An arginine on a short helix stands out at this site on a Hint domain-containing protein from Alphaproteobacteria, surrounded by further arginines and lysines. The binder is a helical minibinder of 82 residues. All structures and outcomes here come from computational prediction and scoring of the interface, not from measurement.

Target sequence: MPTHRYFVYTADALSFSGGSVRLSSDVDPDADRRVVSISDNDNTLDGDFTRDERGADNNQRGTVYESDGSTLARVDGDYIYNDRIYAENQIVLTGDDGSQITLYALESGGEFIGYLPTTPLSRNVNYSYETHNVINDDELTGYNRYKYWQYVGEDETDAGSYSDIEGATVVCFTPNAQVTTPEGLRRIRKLNIGDQVLTRDRGYQTVRWIYRRRLSRFDLQKNPHLAPIVFERDALGPGCPKRRFKVSPQHRILIETHMSHLLFASHAILAPAKGLANGDTVYQDQSCAPITYVHLMFDQHEVIETDGLYSESYHPGEWVLTASQTHVRQELFQIFPELETSLSAYGPTCYPSVSVQEARLLIA

Starting binder: SELSLPQRLVAAQYDLDALEPVIQAEGRRQGVEMKEQDADRTIDELEDIIDRANRLGDLTDEELGEALERALNAAIERKRRQ

The two are predicted to dock like this:
Amino acid sequence: MPTHRYFVYTADALSFSGGSVRLSSDVDPDADRRVVSISDNDNTLDGDFTRDERGADNNQRGTVYESDGSTLARVDGDYIYNDRIYAENQIVLTGDDGSQITLYALESGGEFIGYLPTTPLSRNVNYSYETHNVINDDELTGYNRYKYWQYVGEDETDAGSYSDIEGATVVCFTPNAQVTTPEGLRRIRKLNIGDQVLTRDRGYQTVRWIYRRRLSRFDLQKNPHLAPIVFERDALGPGCPKRRFKVSPQHRILIETHMSHLLFASHAILAPAKGLANGDTVYQDQSCAPITYVHLMFDQHEVIETDGLYSESYHPGEWVLTASQTHVRQELFQIFPELETSLSAYGPTCYPSVSVQEARLLIA
Amino acid sequence: SELSLPQRLVAAQYDLDALEPVIQAEGRRQGVEMKEQDADRTIDELEDIIDRANRLGDLTDEELGEALERALNAAIERKRRQ
């Protein structure tokens, strides 16, 4: 049964006032966040259907940890350990900077655990919000579906999906992509911490952290949104890439075309690979063939060349809120301790980025 | 008893680090030293076959294993002639 791990904001991390919410000015990442481990047999983070819990089935179970992801946390004095867990509410945030974030208010047995965000909230941004009950009718049959329709007429939204929550944070290379080192071309799978890799803008930079995540056939069947985007040879122009190249869907590719300047007022932008898909030479591989994804991280966010494509290195702020592997997060904090106290301490992305929808304008 | 070469290639098809020692061991068995660069090139050729098989879905494991074995043997023979 798949297990999903997330950071959640505790109640004290968020300040709700007058139809607005923001991060509290004194957020403590150790005290104002928890890690929730959710085991579920499907891709749907179900809500609390009725007081009898029939729609939030016994297969959606959670354990709540302190921010270290391994010490059980007390939630209102109790431990939550392999207990039924559900999304009580979906809260849609719209920031005054134009950003949109969804929070899922997680509960177990009526006890509030925290807010699971699709993207981390930014400091000093005020968000307007709308709150919706979360329900999932896909698992309802017969009499329970009938009762659901009698209930739904009051307030409803679609259940959250683990794939949507997780898709926002996965930025990875595949192992056989090649980078340039002082000793020549090297496969990413052969890199070690301490190796030097040629970056677009800063010469050779030292690899500070490498993380590998294997996705099985079963993982991909449950999470089809995580399937790699494939760039066939020359898909973006001659030599770009020089051979078939695969990345995770949210991995951003540097685009330096006349059209990028025209549309976005920048000679170079970072476009998510999923937004560049054309169904022909750039496509998402639906075979569910197992794959290993590799994060590469440097002292700063970099762009590196892989097989004739320029694309981004890992930016750790997004990883922290995913919390998918607590021991990995702890390793990262040992290398970059400033990230434990400030998600922005790593610095900004090195180029402006565009959304998946904006990236689609480049292929139109 | 023990897995055949085609079966070992199929078993390692999704773990490129597992493919490298299989390639190098078979090169040694055939009297050809497959250095890291030779193994990497061979992995590229095997990966192309694996990707095509997965996309098209038209090979059994046995047929895939035979195709991978033929490609490996061709790569070893090319190295022998150098």

That arginine is the target's R189, and in the starting design the binder's L16, D17, E20 and D40 all meet it. Every substitution below is in the binder.

## Mutant 1: E20V and E47D

Computed binding goes down sharply from the starting design. E20 forms salt bridges with the target's R189 and K190, which valine cannot make. E47 hydrogen-bonds to the target's N176, and aspartate has less reach. The mutant has no reliable placement, and either change could be responsible.

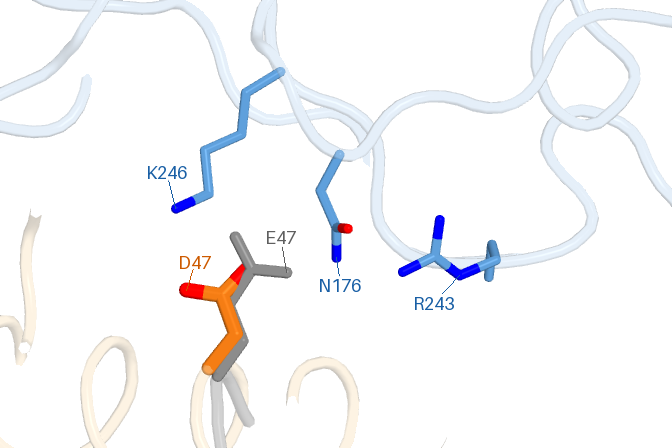
E47D near the target's N176, R243 and K246, with the old side chain gray, the new one orange and target residues blue. These views use one predicted model apiece and draw its polar contacts as dashes; the text goes by what most predictions agree on, which may be fewer bonds.

## Mutant 2: E20F and N54D

This pair is far inferior by the score, and its position on the target is uncertain. Phenylalanine removes the charge that E20 offers R189 and K190, while aspartate adds one where N54 rests against the target's A289. Both mutants lacking E20 fare badly, which suggests its charge matters, though neither isolates it.

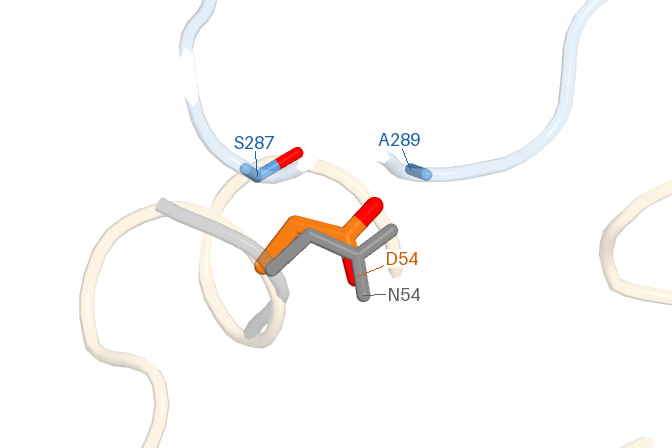
N54D laid onto the earlier design's pose, beside the target's S287 and A289.

## Mutant 3: L16F

Computed binding goes up. Like leucine, phenylalanine in helix 2 lies against the target's N176 and R189, and its broad ring plausibly covers them better. Elsewhere, E47 gains a salt bridge with the target's K246, while Y14 loses touch with the target's R217 and P290. L16F is carried forward in the best design so far.

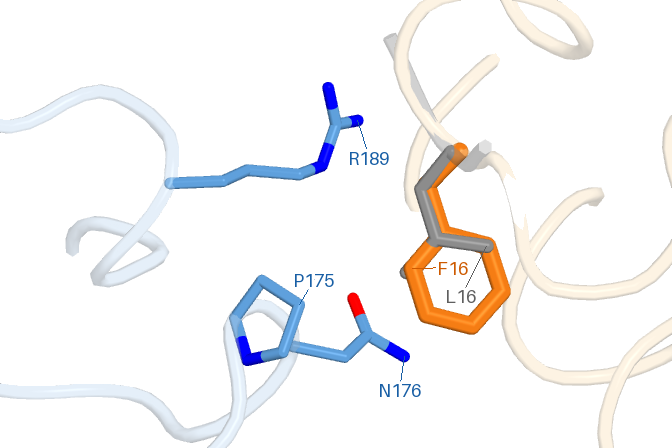
L16F with the target's P175, N176 and R189.

## Mutant 4: F16P and Q24R

The result is a large drop in computed binding. Proline still touches the target's R189 but leaves N176, and may distort helix 2. Position 24 has no steady contact before or after. Y14 recovers its contacts, but the E47 bridge to K246 goes, and the binder's R55 sits near the like-charged target R244. Proline is the likelier cause, though it is not tested alone.

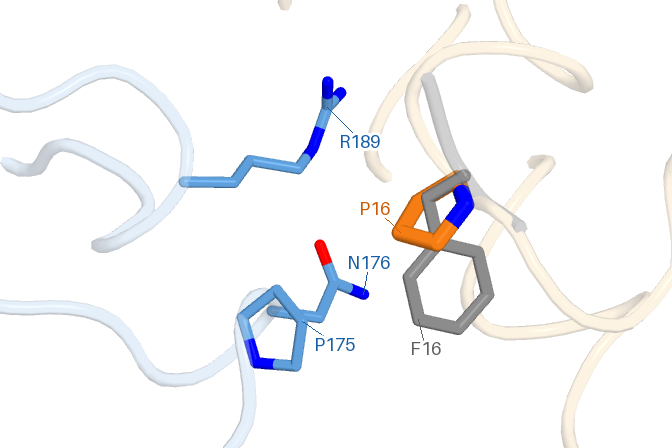
F16P with the target's P175, N176 and R189.

## Mutant 5: F16T

By the score, threonine is far inferior, and no dependable pose emerges. Small, polar and branched near the backbone, it probably cannot cover the target's N176 and R189 as phenylalanine does. F16 stays.

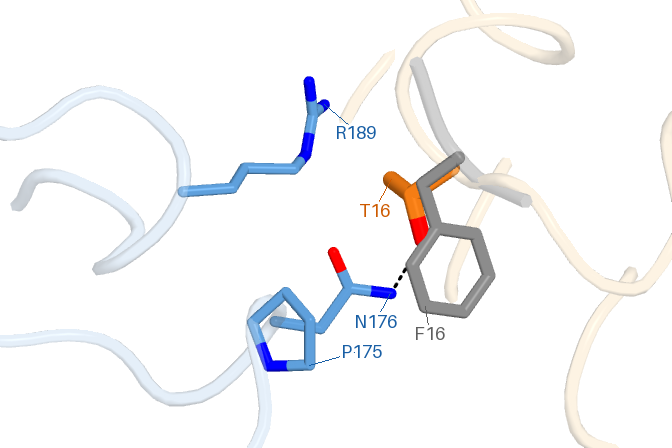
F16T beside the target's P175, N176 and R189.

## Mutant 6: Y14M and E36K

Computed binding falls steeply. Methionine replaces the loop tyrosine lying against the target's A289. Lysine reverses the charge of E36, which pairs with the target's R186 and K190. Repulsion is a reasonable guess, but the complex is too uncertain to show it, and Y14M may contribute.

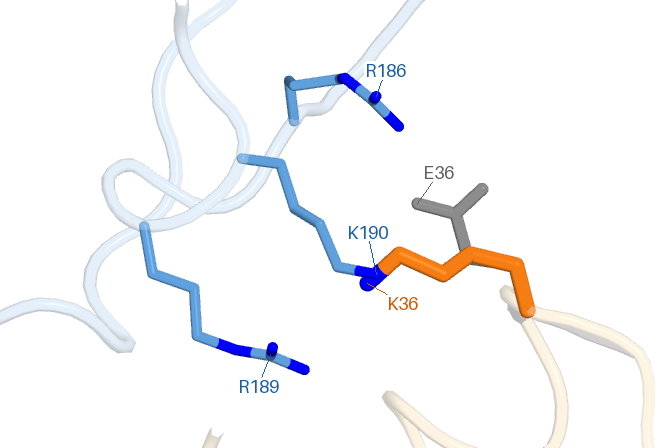
E36K laid onto the earlier design's pose, near the target's R186, R189 and K190.

## Mutant 7: D17E and E36Y

The mutant scores as far inferior to the best design so far, with no trustworthy placement. D17E keeps the charge facing the target's R189 but lengthens the side chain. E36Y gives up the acid facing R186 and K190. The two effects cannot be separated.

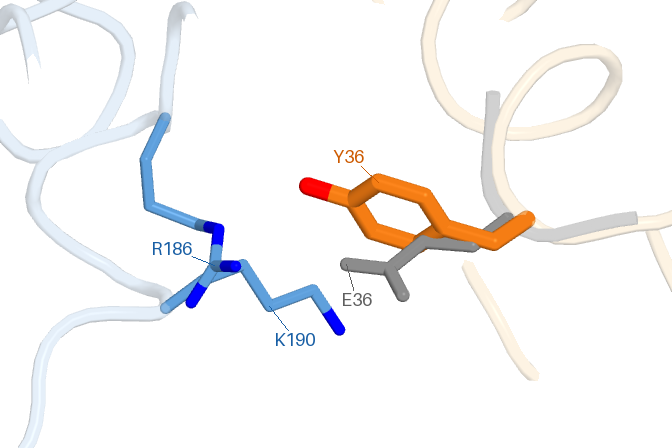
E36Y near the target's R186 and K190.

## Mutant 8: D40M and D51N

Computed binding goes down by a wide margin. In helix 3, D40 lies against the target's R187 and pairs with R189, while D51 bridges the target's R244 and K246. Neutralizing both may weaken attraction to separate basic patches, although the prediction settles on no clear pose.

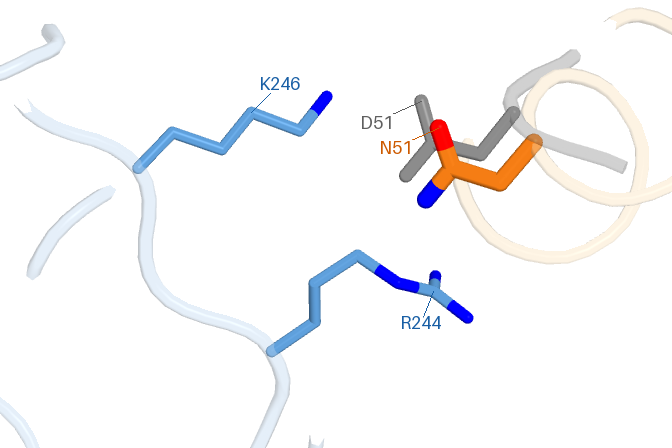
D51N laid onto the earlier design's pose, near the target's R244 and K246.

## Mutant 9: D51W

Tryptophan is inferior by the score. It presses against the target's R244, K246 and Y283, but the aspartate's salt bridges disappear, as does the one from E47 to K246. Y14 regains R217 and P290. Added bulk apparently does not repay the lost charge, so D51 stays.

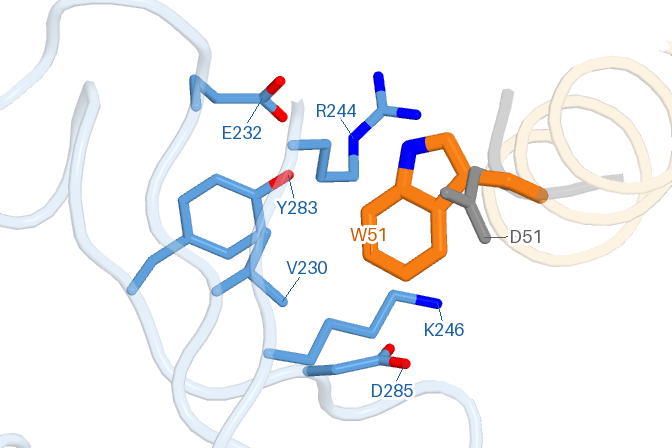
D51W among target residues including R244, K246 and Y283.

## Mutant 10: R55H

Here computed binding goes down. In the best design so far, R55 lies against the target's Y283 and forms a salt bridge with its E232. Histidine, shorter and mostly neutral, keeps only the Y283 contact. That loss may outweigh a new bridge from E47 to the target's R243 and the return of Y14 to R217 and P290.

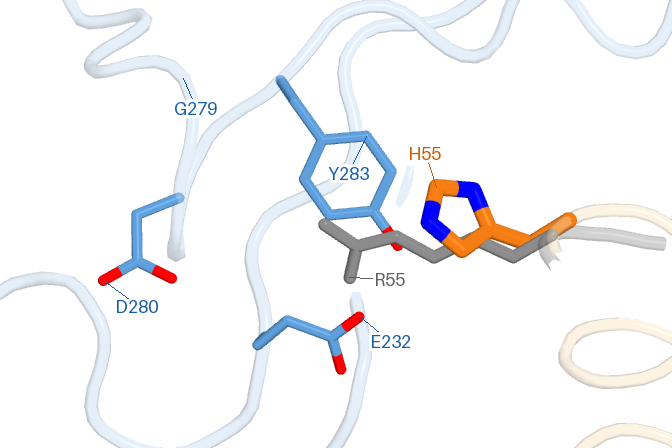
R55H near the target's E232, G279, D280 and Y283.

## Mutant 11: Y14Q and R55I

Together these are far inferior by the score, and the binder cannot be placed with confidence. Glutamine removes the ring beside the target's A289, and isoleucine cannot pair with its E232. The result fits a preference for R55, but does not apportion the loss.

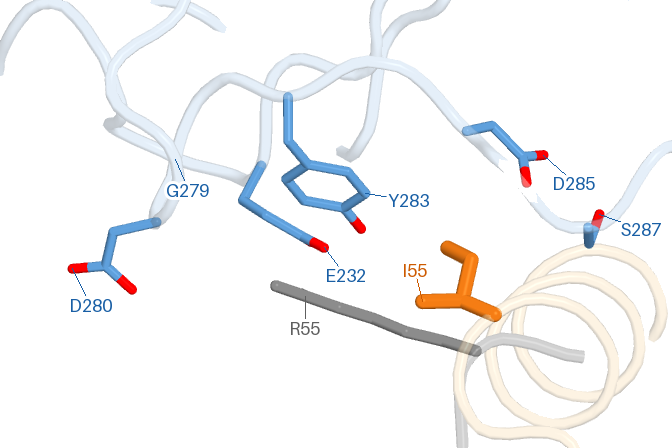
R55I near target residues including E232 and Y283.

## Mutant 12: V10F and R41E

Computed binding rises. Neither position, in helix 1 and helix 3 respectively, touches the target steadily before or after. Y14 gains a backbone hydrogen bond to the target's R214 and contact with P290. R41E makes the binder more negative, which may suit this basic site, and F10 may adjust the binder's own packing. Neither is tested alone, and both are carried forward.

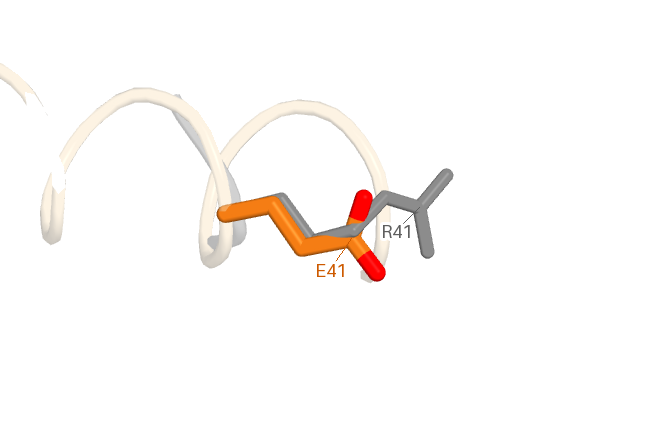
R41E, with no target residue close enough to be drawn.

## Mutant 13: D44E and D48N

A large fall in computed binding follows. The longer E44 keeps salt bridges with the target's R187 and R243 but loses the hydrogen bond to N176, which E47 now lies against. N48 reduces a salt bridge with the target's R244 to a hydrogen bond. D40 also loses contact with the target's R187 and K190, and R55 its hydrogen bond to Y283. Both length and charge may matter along this helix.

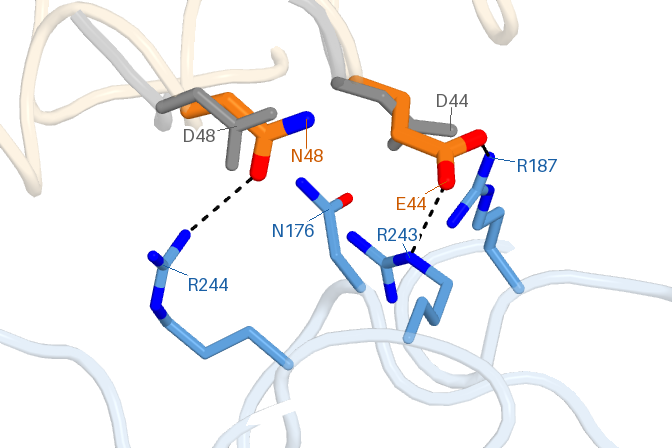
D44E and D48N with the target's N176, R187, R243 and R244.

## Mutant 14: D40N

Computed binding is essentially unchanged. Asparagine stays against the target's R187 and trades salt bridges with R189 and K190 for a hydrogen bond to R189. Also lost are the Y14 bond to R214, the E36 bridge to K190 and the packing of D51 against R244. Charge at position 40 seems dispensable, but the substitution is not adopted here.

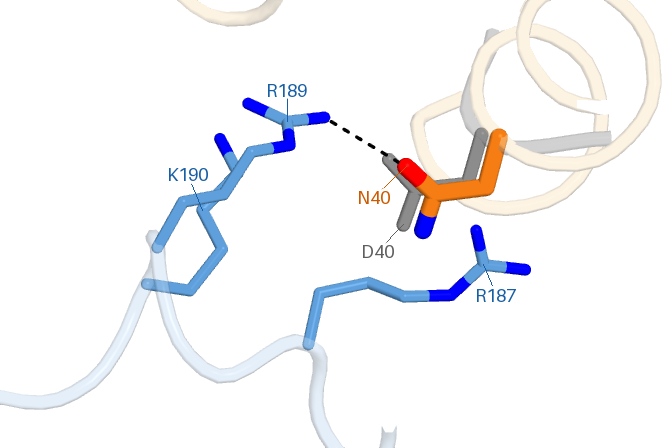
D40N with the target's R187, R189 and K190.

## Mutant 15: P21A and D40N

This combination is superior by the score, and both substitutions are kept. N40 makes the same contacts as in mutant 14, and E36 and D51 show the same losses, but Y14 retains its bond to the target's R214. Since D40N alone is neutral, the gain points to P21A, at least alongside N40. Position 21 has no steady target contact, so alanine may help by making helix 2 more regular than proline allows.

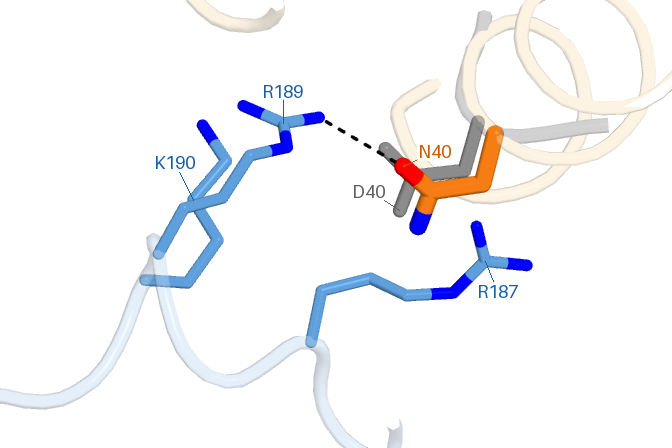
D40N in this double mutant, with the target's R187, R189 and K190.

## The resulting design

Mutant 15 is the best overall, carrying V10F, L16F, P21A, D40N and R41E. It is far superior to the start by the score, and its interface is predicted with confidence.

Final binder: SELSLPQRLFAAQYDFDALEAVIQAEGRRQGVEMKEQDANETIDELEDIIDRANRLGDLTDEELGEALERALNAAIERKRRQ

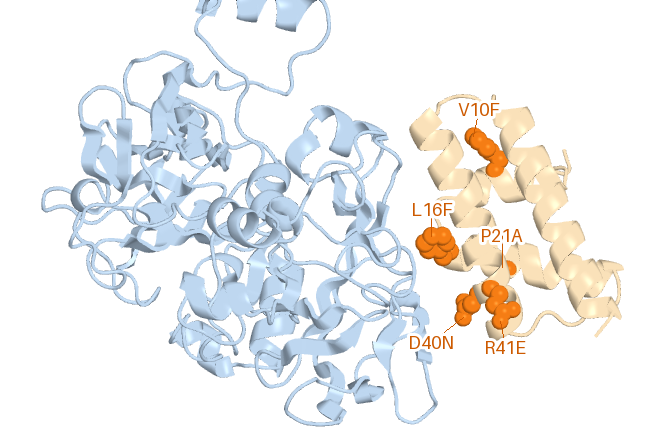
The final complex, with the target pale blue, the binder pale orange and side chains that differ from the start as orange spheres.

## What this target wants

The predictions favor an acidic binder face. D17 and E20 meet the target's R189, with E20 also reaching K190, and E36 pairs with its R186. Further along helix 3, D44, E47, D48 and D51 engage the target's N176, R187, R243, R244 and K246. The case for keeping these acids is most direct at D51, since the others change only in pairs. Binder position 40 accepts a neutral asparagine.

Beside the acids, the models favor a large hydrophobic residue at 16, with phenylalanine the best tried, and arginine at 55 against the target's Y283. Y14 remains against the target's R214, A289 and P290, though it is never replaced alone. Away from the interface, they favor alanine over proline at 21, and F10 together with E41.

The predictions argue against threonine or proline at 16, bulk in place of charge at 51, and reversing or stripping away several of the interface charges. Even conservative-looking changes, such as D44E with D48N, can bring a large loss in computed binding.